# Nanobody substitutions against an IrrE N-terminal-like domain

A valine in a loop of the target sat where the starting nanobody's framework and binding loops (CDRs) met. The target was an IrrE N-terminal-like domain-containing protein from Secundilactobacillus, possibly a single domain of it. All structures and binding effects here are model predictions, so experiments might show something different.

Target sequence: MNDYLEAMLNFAFDHNISCQLTNVLSIHTPSGAYPQERRLVINTSWYKPNQLPFIAAHEISHILHEDDGILYFHTDSTRSIEGSADRAAVALLVDEYHKRNDEIPNYVNFMRDFEIPASLEDVVKKELRNQYM

Starting nanobody: QVKLEESGGGLVQAGRSLRLSCAASEHAFSSFIIGWFRQAPGKERESVAVIIVLLDITSYADSVKGRFTISRDNAKKTLYLQMNSLKPEDTAVYYCAAETGENPNDYSWGQGTQVTVSS

The predicted pose of the binder on its target:
Amino acid sequence: MNDYLEAMLNFAFDHNISCQLTNVLSIHTPSGAYPQERRLVINTSWYKPNQLPFIAAHEISHILHEDDGILYFHTDSTRSIEGSADRAAVALLVDEYHKRNDEIPNYVNFMRDFEIPASLEDVVKKELRNQYM
Amino acid sequence: QVKLEESGGGLVQAGRSLRLSCAASEHAFSSFIIGWFRQAPGKERESVAVIIVLLDITSYADSVKGRFTISRDNAKKTLYLQMNSLKPEDTAVYYCAAETGENPNDYSWGQGTQVTVSS
């Protein structure tokens, strides 16, 4: 997962997005983005470390979509999902995965490995099909 | 130049409250991170309560959440830690610290103030 987090940070850099990583936050403090400043902060102490690439992709997507205000990563799968940012985040991760793996992954394994919220199952299936086929 | 000076530590009975203050230079207040850390005897220094200035994120260690409150007065360049319902495990040297963003994870530290919580 460190490889994928690094790829997301490189993607951010290539798009003039400032990424700041910190390990002094609690394990439950969400990462966040401030699109007006094109800056994001990643909590590397996050309690789900394998989720960090998806979190980074999600925050990057808020900045690229120019969403208003300061935006924090949602941690509860039962809450309203920011659909546009989530779909873009899945697309970024699938694109990076595809660069490293010629074979389409099993979507269940992909979601488990990146700790993608279960509510995004259909998004993941669709994006994997679109990019591999 | 970043300068940080803590005050308000002391000996206090369990269950009581204490308020720490940190006088900070202008550069400390324009930092990426500013906050309170502590080090108990024989343990590593840990974050207690920190502010990510850009995002207005306040983060608390789980062991102090609900009992401690970080706040700041921008006009006075002063950072505060209100410590309520103190426990013996809160005994430590408390440090005010700032990371300016120029060198990631490069903190400027105060000299520390001792907090001792007795049973």

Numbering is sequential along each chain, rather than following an antibody scheme. The valine, target V24, lay beside a strand carrying Q20, L21 and T22. Every substitution was made in the binder, on the best design so far, called the current lead.

## S59G

S59G, in CDR2, lowered predicted affinity. The serine had packed against target L25 and T29 and hydrogen-bonded to T29 and the S26 backbone. The variant could not be docked with confidence, perhaps because glycine offers no hydroxyl and makes the backbone more flexible.

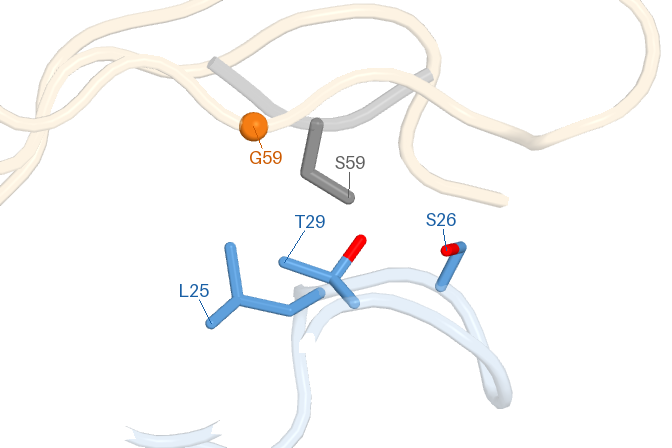
S59G beside target L25, S26 and T29, with the old side chain gray, the new one orange and target residues blue. In every panel, a dashed line is a polar contact in that particular model; the discussion ignores those that don't recur across predictions.

## L55R

L55R, also in CDR2, was predicted to be damaging. Leucine had rested on target G32, V41 and I70, with its backbone hydrogen-bonded to Y72. No reliable placement emerged with arginine, whose charge probably suits this nonpolar patch poorly.

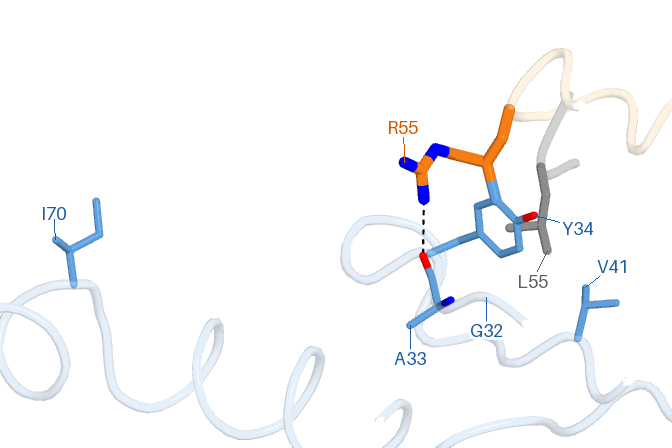
L55R with target G32, A33, Y34, V41 and I70.

## L54I

Predicted affinity was higher with L54I in CDR2, and this variant became the current lead. Both isomers packed against target Y34 and R39, so the contacts do not explain the gain. Isoleucine branches closer to the backbone and may have steadied the loop.

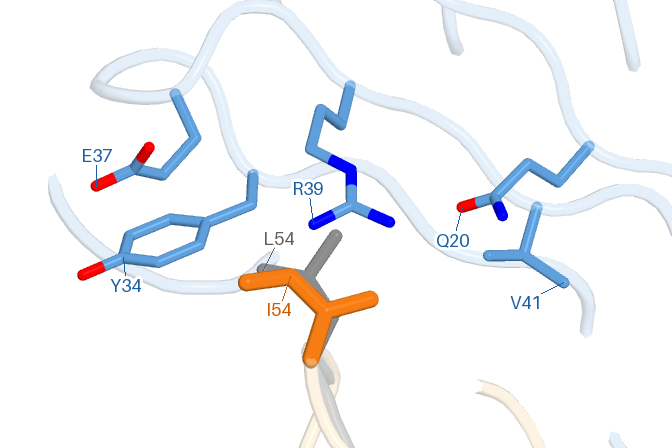
L54I with target Q20, Y34, E37, R39 and V41.

## F32I, I54D, S59R and Y107V

Together, F32I, I54D, S59R and Y107V made predicted affinity much lower. The original residues had touched the target widely: F32 at Q20 and V41, I54 at Y34 and R39, S59 at the loop around S26, and Y107 at V24. The binding geometry became uncertain, and no single substitution can be blamed.

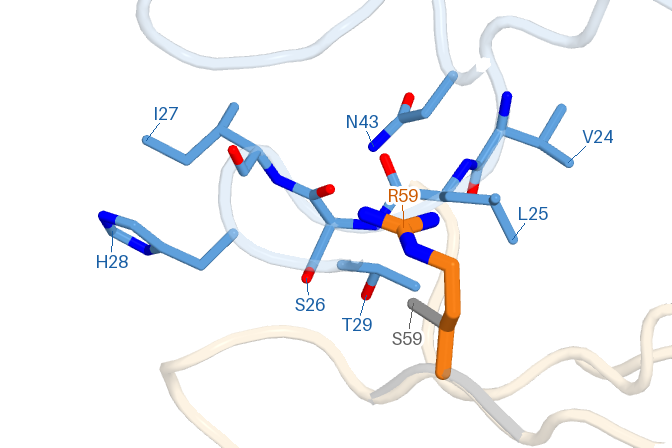
S59R, overlaid on the earlier design's pose, with target V24 through T29 and N43.

## L55H

L55H was predicted to be strongly damaging. In the current lead, the leucine packed on target G32 and V41 and kept its backbone bond to Y72. Histidine left the complex without a dependable pose, again suggesting that this patch disfavors polar side chains.

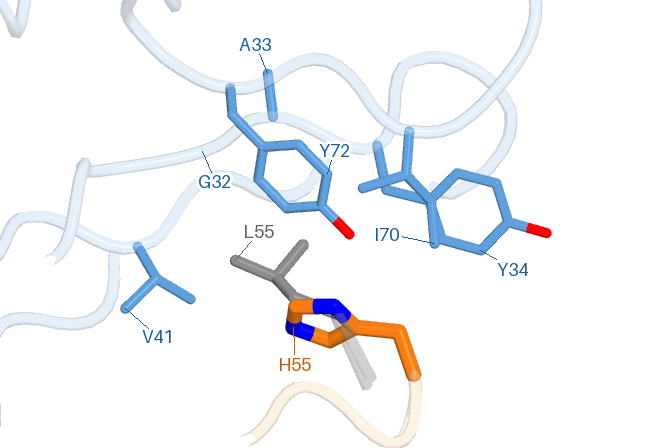
L55H, overlaid on the earlier design's pose, with target G32, A33, Y34, V41, I70 and Y72.

## F32N

With F32N in CDR1, predicted affinity was much higher, and the substitution was carried forward. Phenylalanine had lain against target Q20 and V41, whereas asparagine hydrogen-bonded to Q20, a natural pairing of two amides. Binder I33 also moved from target V24 to Q20 and T22, and binder V50 gained contact with L25. The benefit may therefore reflect both the new bond and better seating of nearby residues.

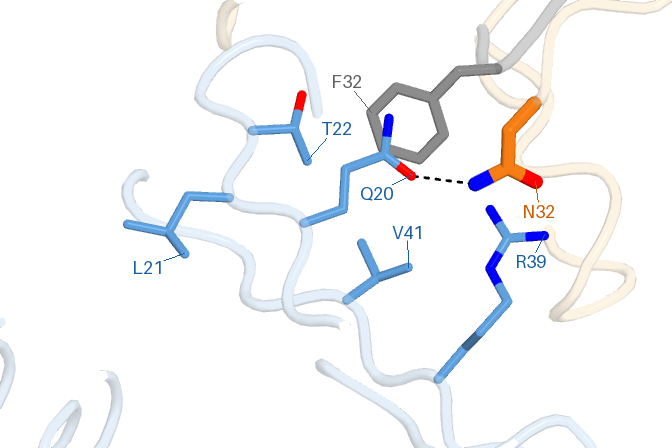
F32N with target Q20, L21, T22, R39 and V41.

## I52V, E99Q, N103R and Y107L

The combination of I52V, E99Q, N103R and Y107L was predicted to be advantageous, and all four entered the current lead. Binder V52 still packed on target L25 and V41, and L107 still covered V24. R103 only grazed target L21, where asparagine had made no steady contact.

The main differences lay in CDR3. E99 had hydrogen-bonded to target Q20, but Q99 packed on T22 and bonded to both T22 and the L21 backbone. Unlike glutamate, glutamine can donate hydrogen bonds as well as accept them. The backbone of binder G101 now bonded to target Q20, that of E102 paired with the L21 backbone, and P104 packed on L21, although binder S47 lost its packing on V24. This closer fit along the strand plausibly explains the gain, but no one substitution can be credited.

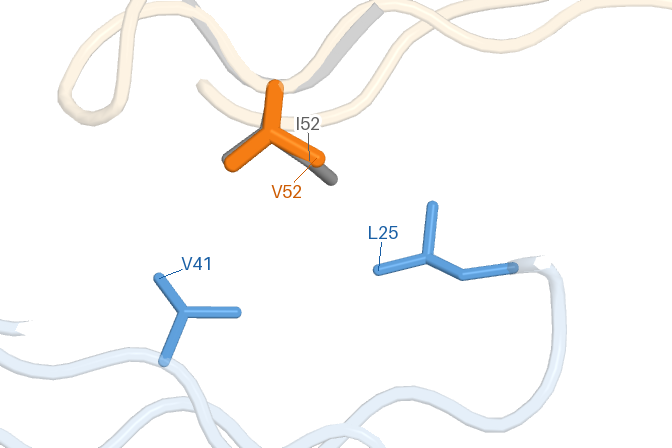
I52V with target L25 and V41.

## N32P, Q99E, E102T and P104T

Predicted affinity fell sharply with N32P, Q99E, E102T and P104T. Proline at 32 touched target Q20 without the hydrogen bond. E99 bonded to Q20 and T22 but not to the L21 backbone, and T102 lost the backbone pairing with L21. T104 scarcely reached the target, whereas proline had packed on L21 and N23, and binder L107 left V24. Much of the CDR3 fit was undone, though the individual effects cannot be separated.

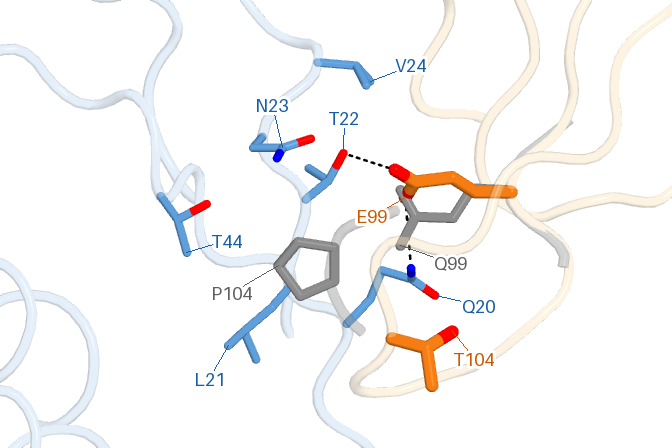
Q99E and P104T with target Q20 through V24 and T44.

## I54W

I54W gave lower predicted affinity. By now the isoleucine packed on target R39 and V41, and tryptophan touched the same residues. The contacts leave the loss unexplained, although the large ring may have fitted less comfortably.

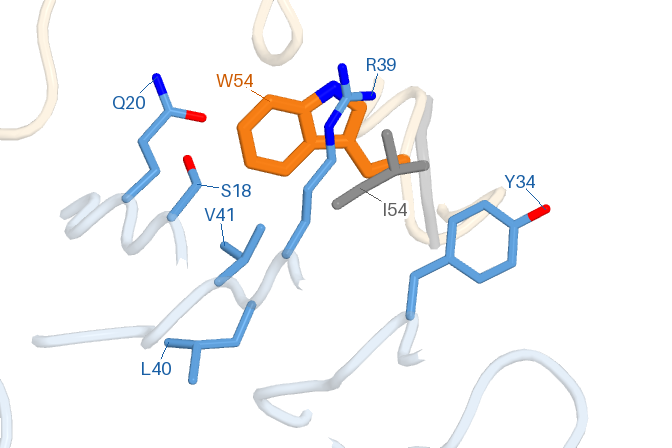
I54W with target S18, Q20, Y34, R39, L40 and V41.

## S59T

S59T was predicted to be tolerated, with no clear change, and serine stayed. Threonine only brushed target L25, S26 and T29, without serine's hydrogen bonds. Those bonds may thus be dispensable, and the earlier cost of glycine could have come from flexibility or from having no side chain at all.

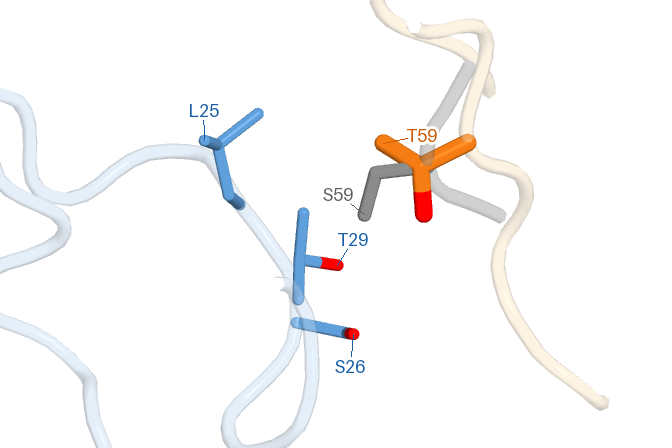
S59T with target L25, S26 and T29.

## E102N

Predicted affinity was essentially unchanged by E102N, which was not adopted. Asparagine kept the backbone pairing with target L21 and added packing on C19 and Q20. A bond between backbones can survive a change of side chain, which probably explains the tolerance.

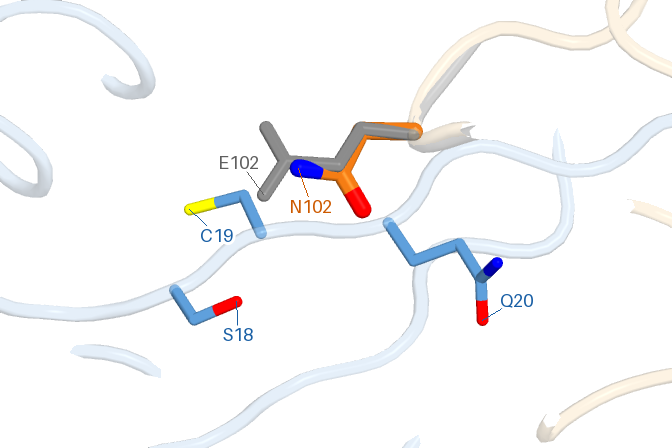
E102N with target S18, C19 and Q20.

## V52I, I57Q, Q99Y and P104H

As a group, V52I, I57Q, Q99Y and P104H were predicted to be highly damaging. The CDR2 contacts persisted, with position 52 on target L25 and V41 and position 57 on T29 and Y72. Y99 still bonded to T22 and reached V24, but lost the L21 backbone, while H104 made only glancing contact with L21.

Binder G101 and E102 lost their backbone bonds, and L107 came off target V24 as S47 regained its packing there. Bulkier residues may have displaced CDR3 from the strand, though none was tested alone.

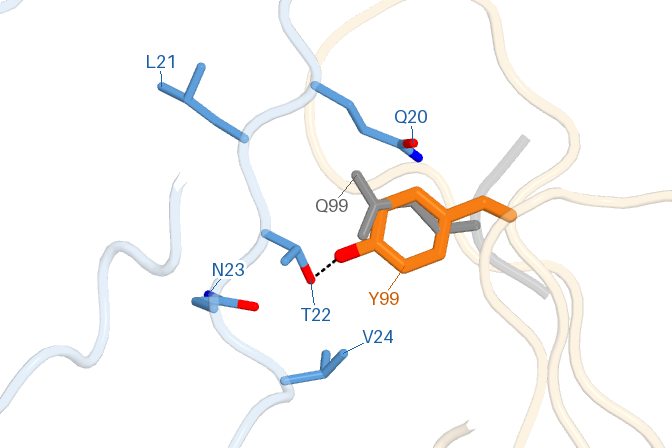
Q99Y with target Q20 through V24.

## L55F

L55F lowered predicted affinity. Phenylalanine retained leucine's packing on target G32, A33, V41 and I70 and the backbone bond to Y72, and it also packed on Y72. However, binder V52 lost contact with target V41. The ring may have crowded its neighbor, suggesting that shape matters here as well as hydrophobicity.

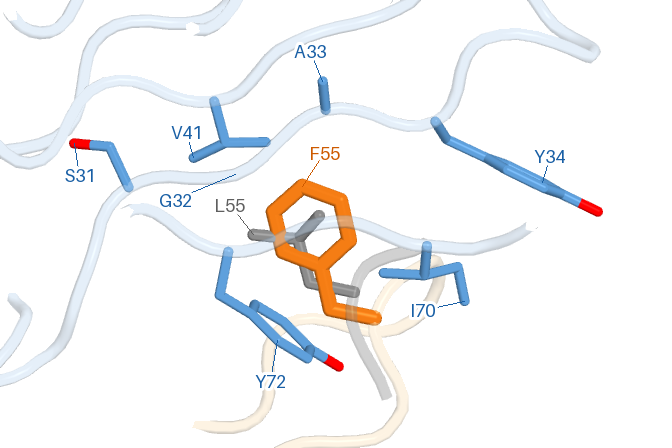
L55F with target S31 through Y34, V41, I70 and Y72.

## I33D

Predicted affinity was far lower for I33D in CDR1. Isoleucine had packed on target Q20 and T22, and aspartate hydrogen-bonded to both. Meanwhile, binder Q99 lost its hold on T22 and G101 lost its bond to Q20. The carboxylate may have competed for these partners, and burying a charge is also costly.

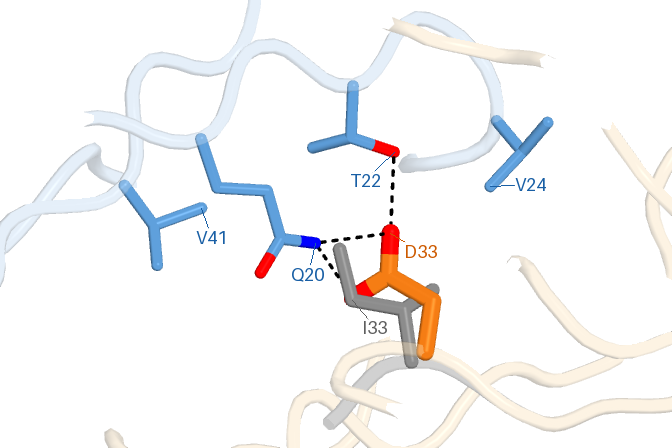
I33D with target Q20, T22, V24 and V41.

## V50K

V50K, in CDR2, was predicted to be severely damaging. Valine had nestled against target V24 and L25, while the lysine variant yielded no trustworthy pose. A long, charged side chain probably could not be accommodated against this hydrophobic pair.

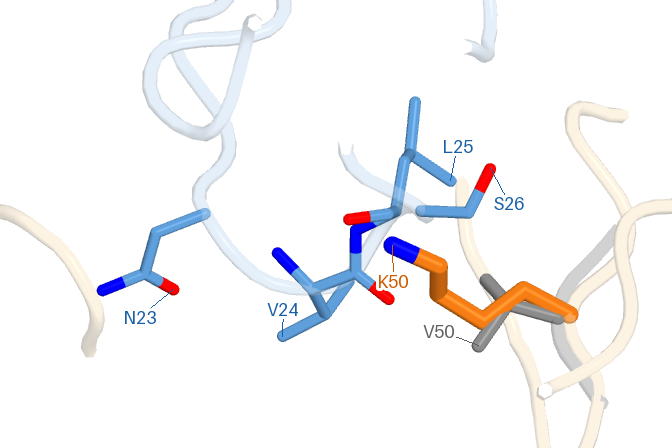
V50K, overlaid on the earlier design's pose, with target N23, V24, L25 and S26.

## G101Q

G101Q, in CDR3, left predicted affinity about the same, and glycine was retained. Both residues bonded to target Q20 through their backbone, so the added side chain apparently contributed little.

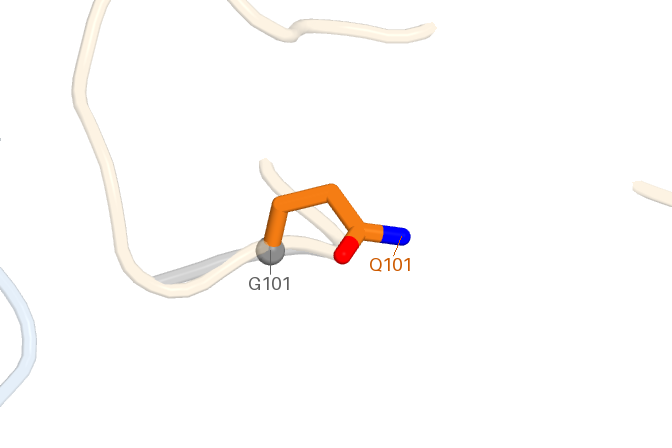
G101Q, with no target residue near enough to be drawn.

## The final design

The best design carried F32N, I52V, L54I, E99Q, N103R and Y107L. Its predicted affinity was much higher than that of the starting nanobody, and its interface was modelled with confidence.

Final nanobody: QVKLEESGGGLVQAGRSLRLSCAASEHAFSSNIIGWFRQAPGKERESVAVIVVILDITSYADSVKGRFTISRDNAKKTLYLQMNSLKPEDTAVYYCAAQTGERPNDLSWGQGTQVTVSS

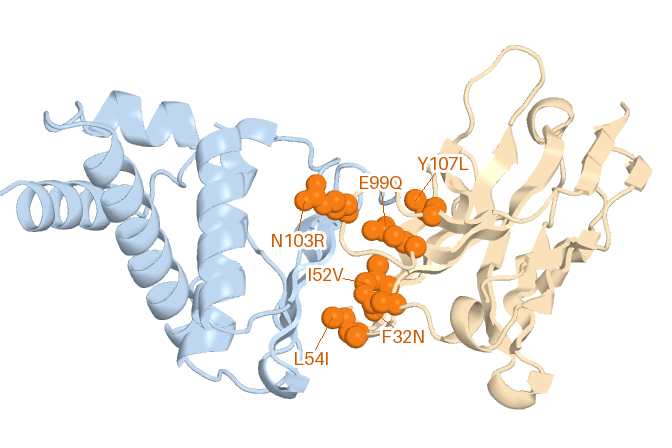
The final complex, with the target pale blue, the binder pale orange and side chains that differ from the start as orange spheres.

## What this target wants from a binder

The predictions favor nonpolar cover over target V24, L25 and V41, supplied by binder F37, V50, V52, I54, L55 and L107. Compact aliphatic side chains suit CDR2, especially valine at 50, isoleucine at 54 and leucine at 55. Along the target loop at S26 and T29, either serine or threonine serves at binder position 59.

At the target strand from Q20 to T22, the predictions favor asparagine at binder 32 beside a nonpolar isoleucine at 33. They also favor a CDR3 lying against that strand, with Q99, P104 and backbone bonds from 101 and 102, although Q99 and P104 were only ever changed in combinations. The side chains at 101 and 102 appear to allow some variation.

The predictions argue against aspartate at 33, lysine at 50, tryptophan at 54, arginine or aromatic rings at 55, and glycine at 59. They also caution against adding a contact that costs a neighboring residue its own.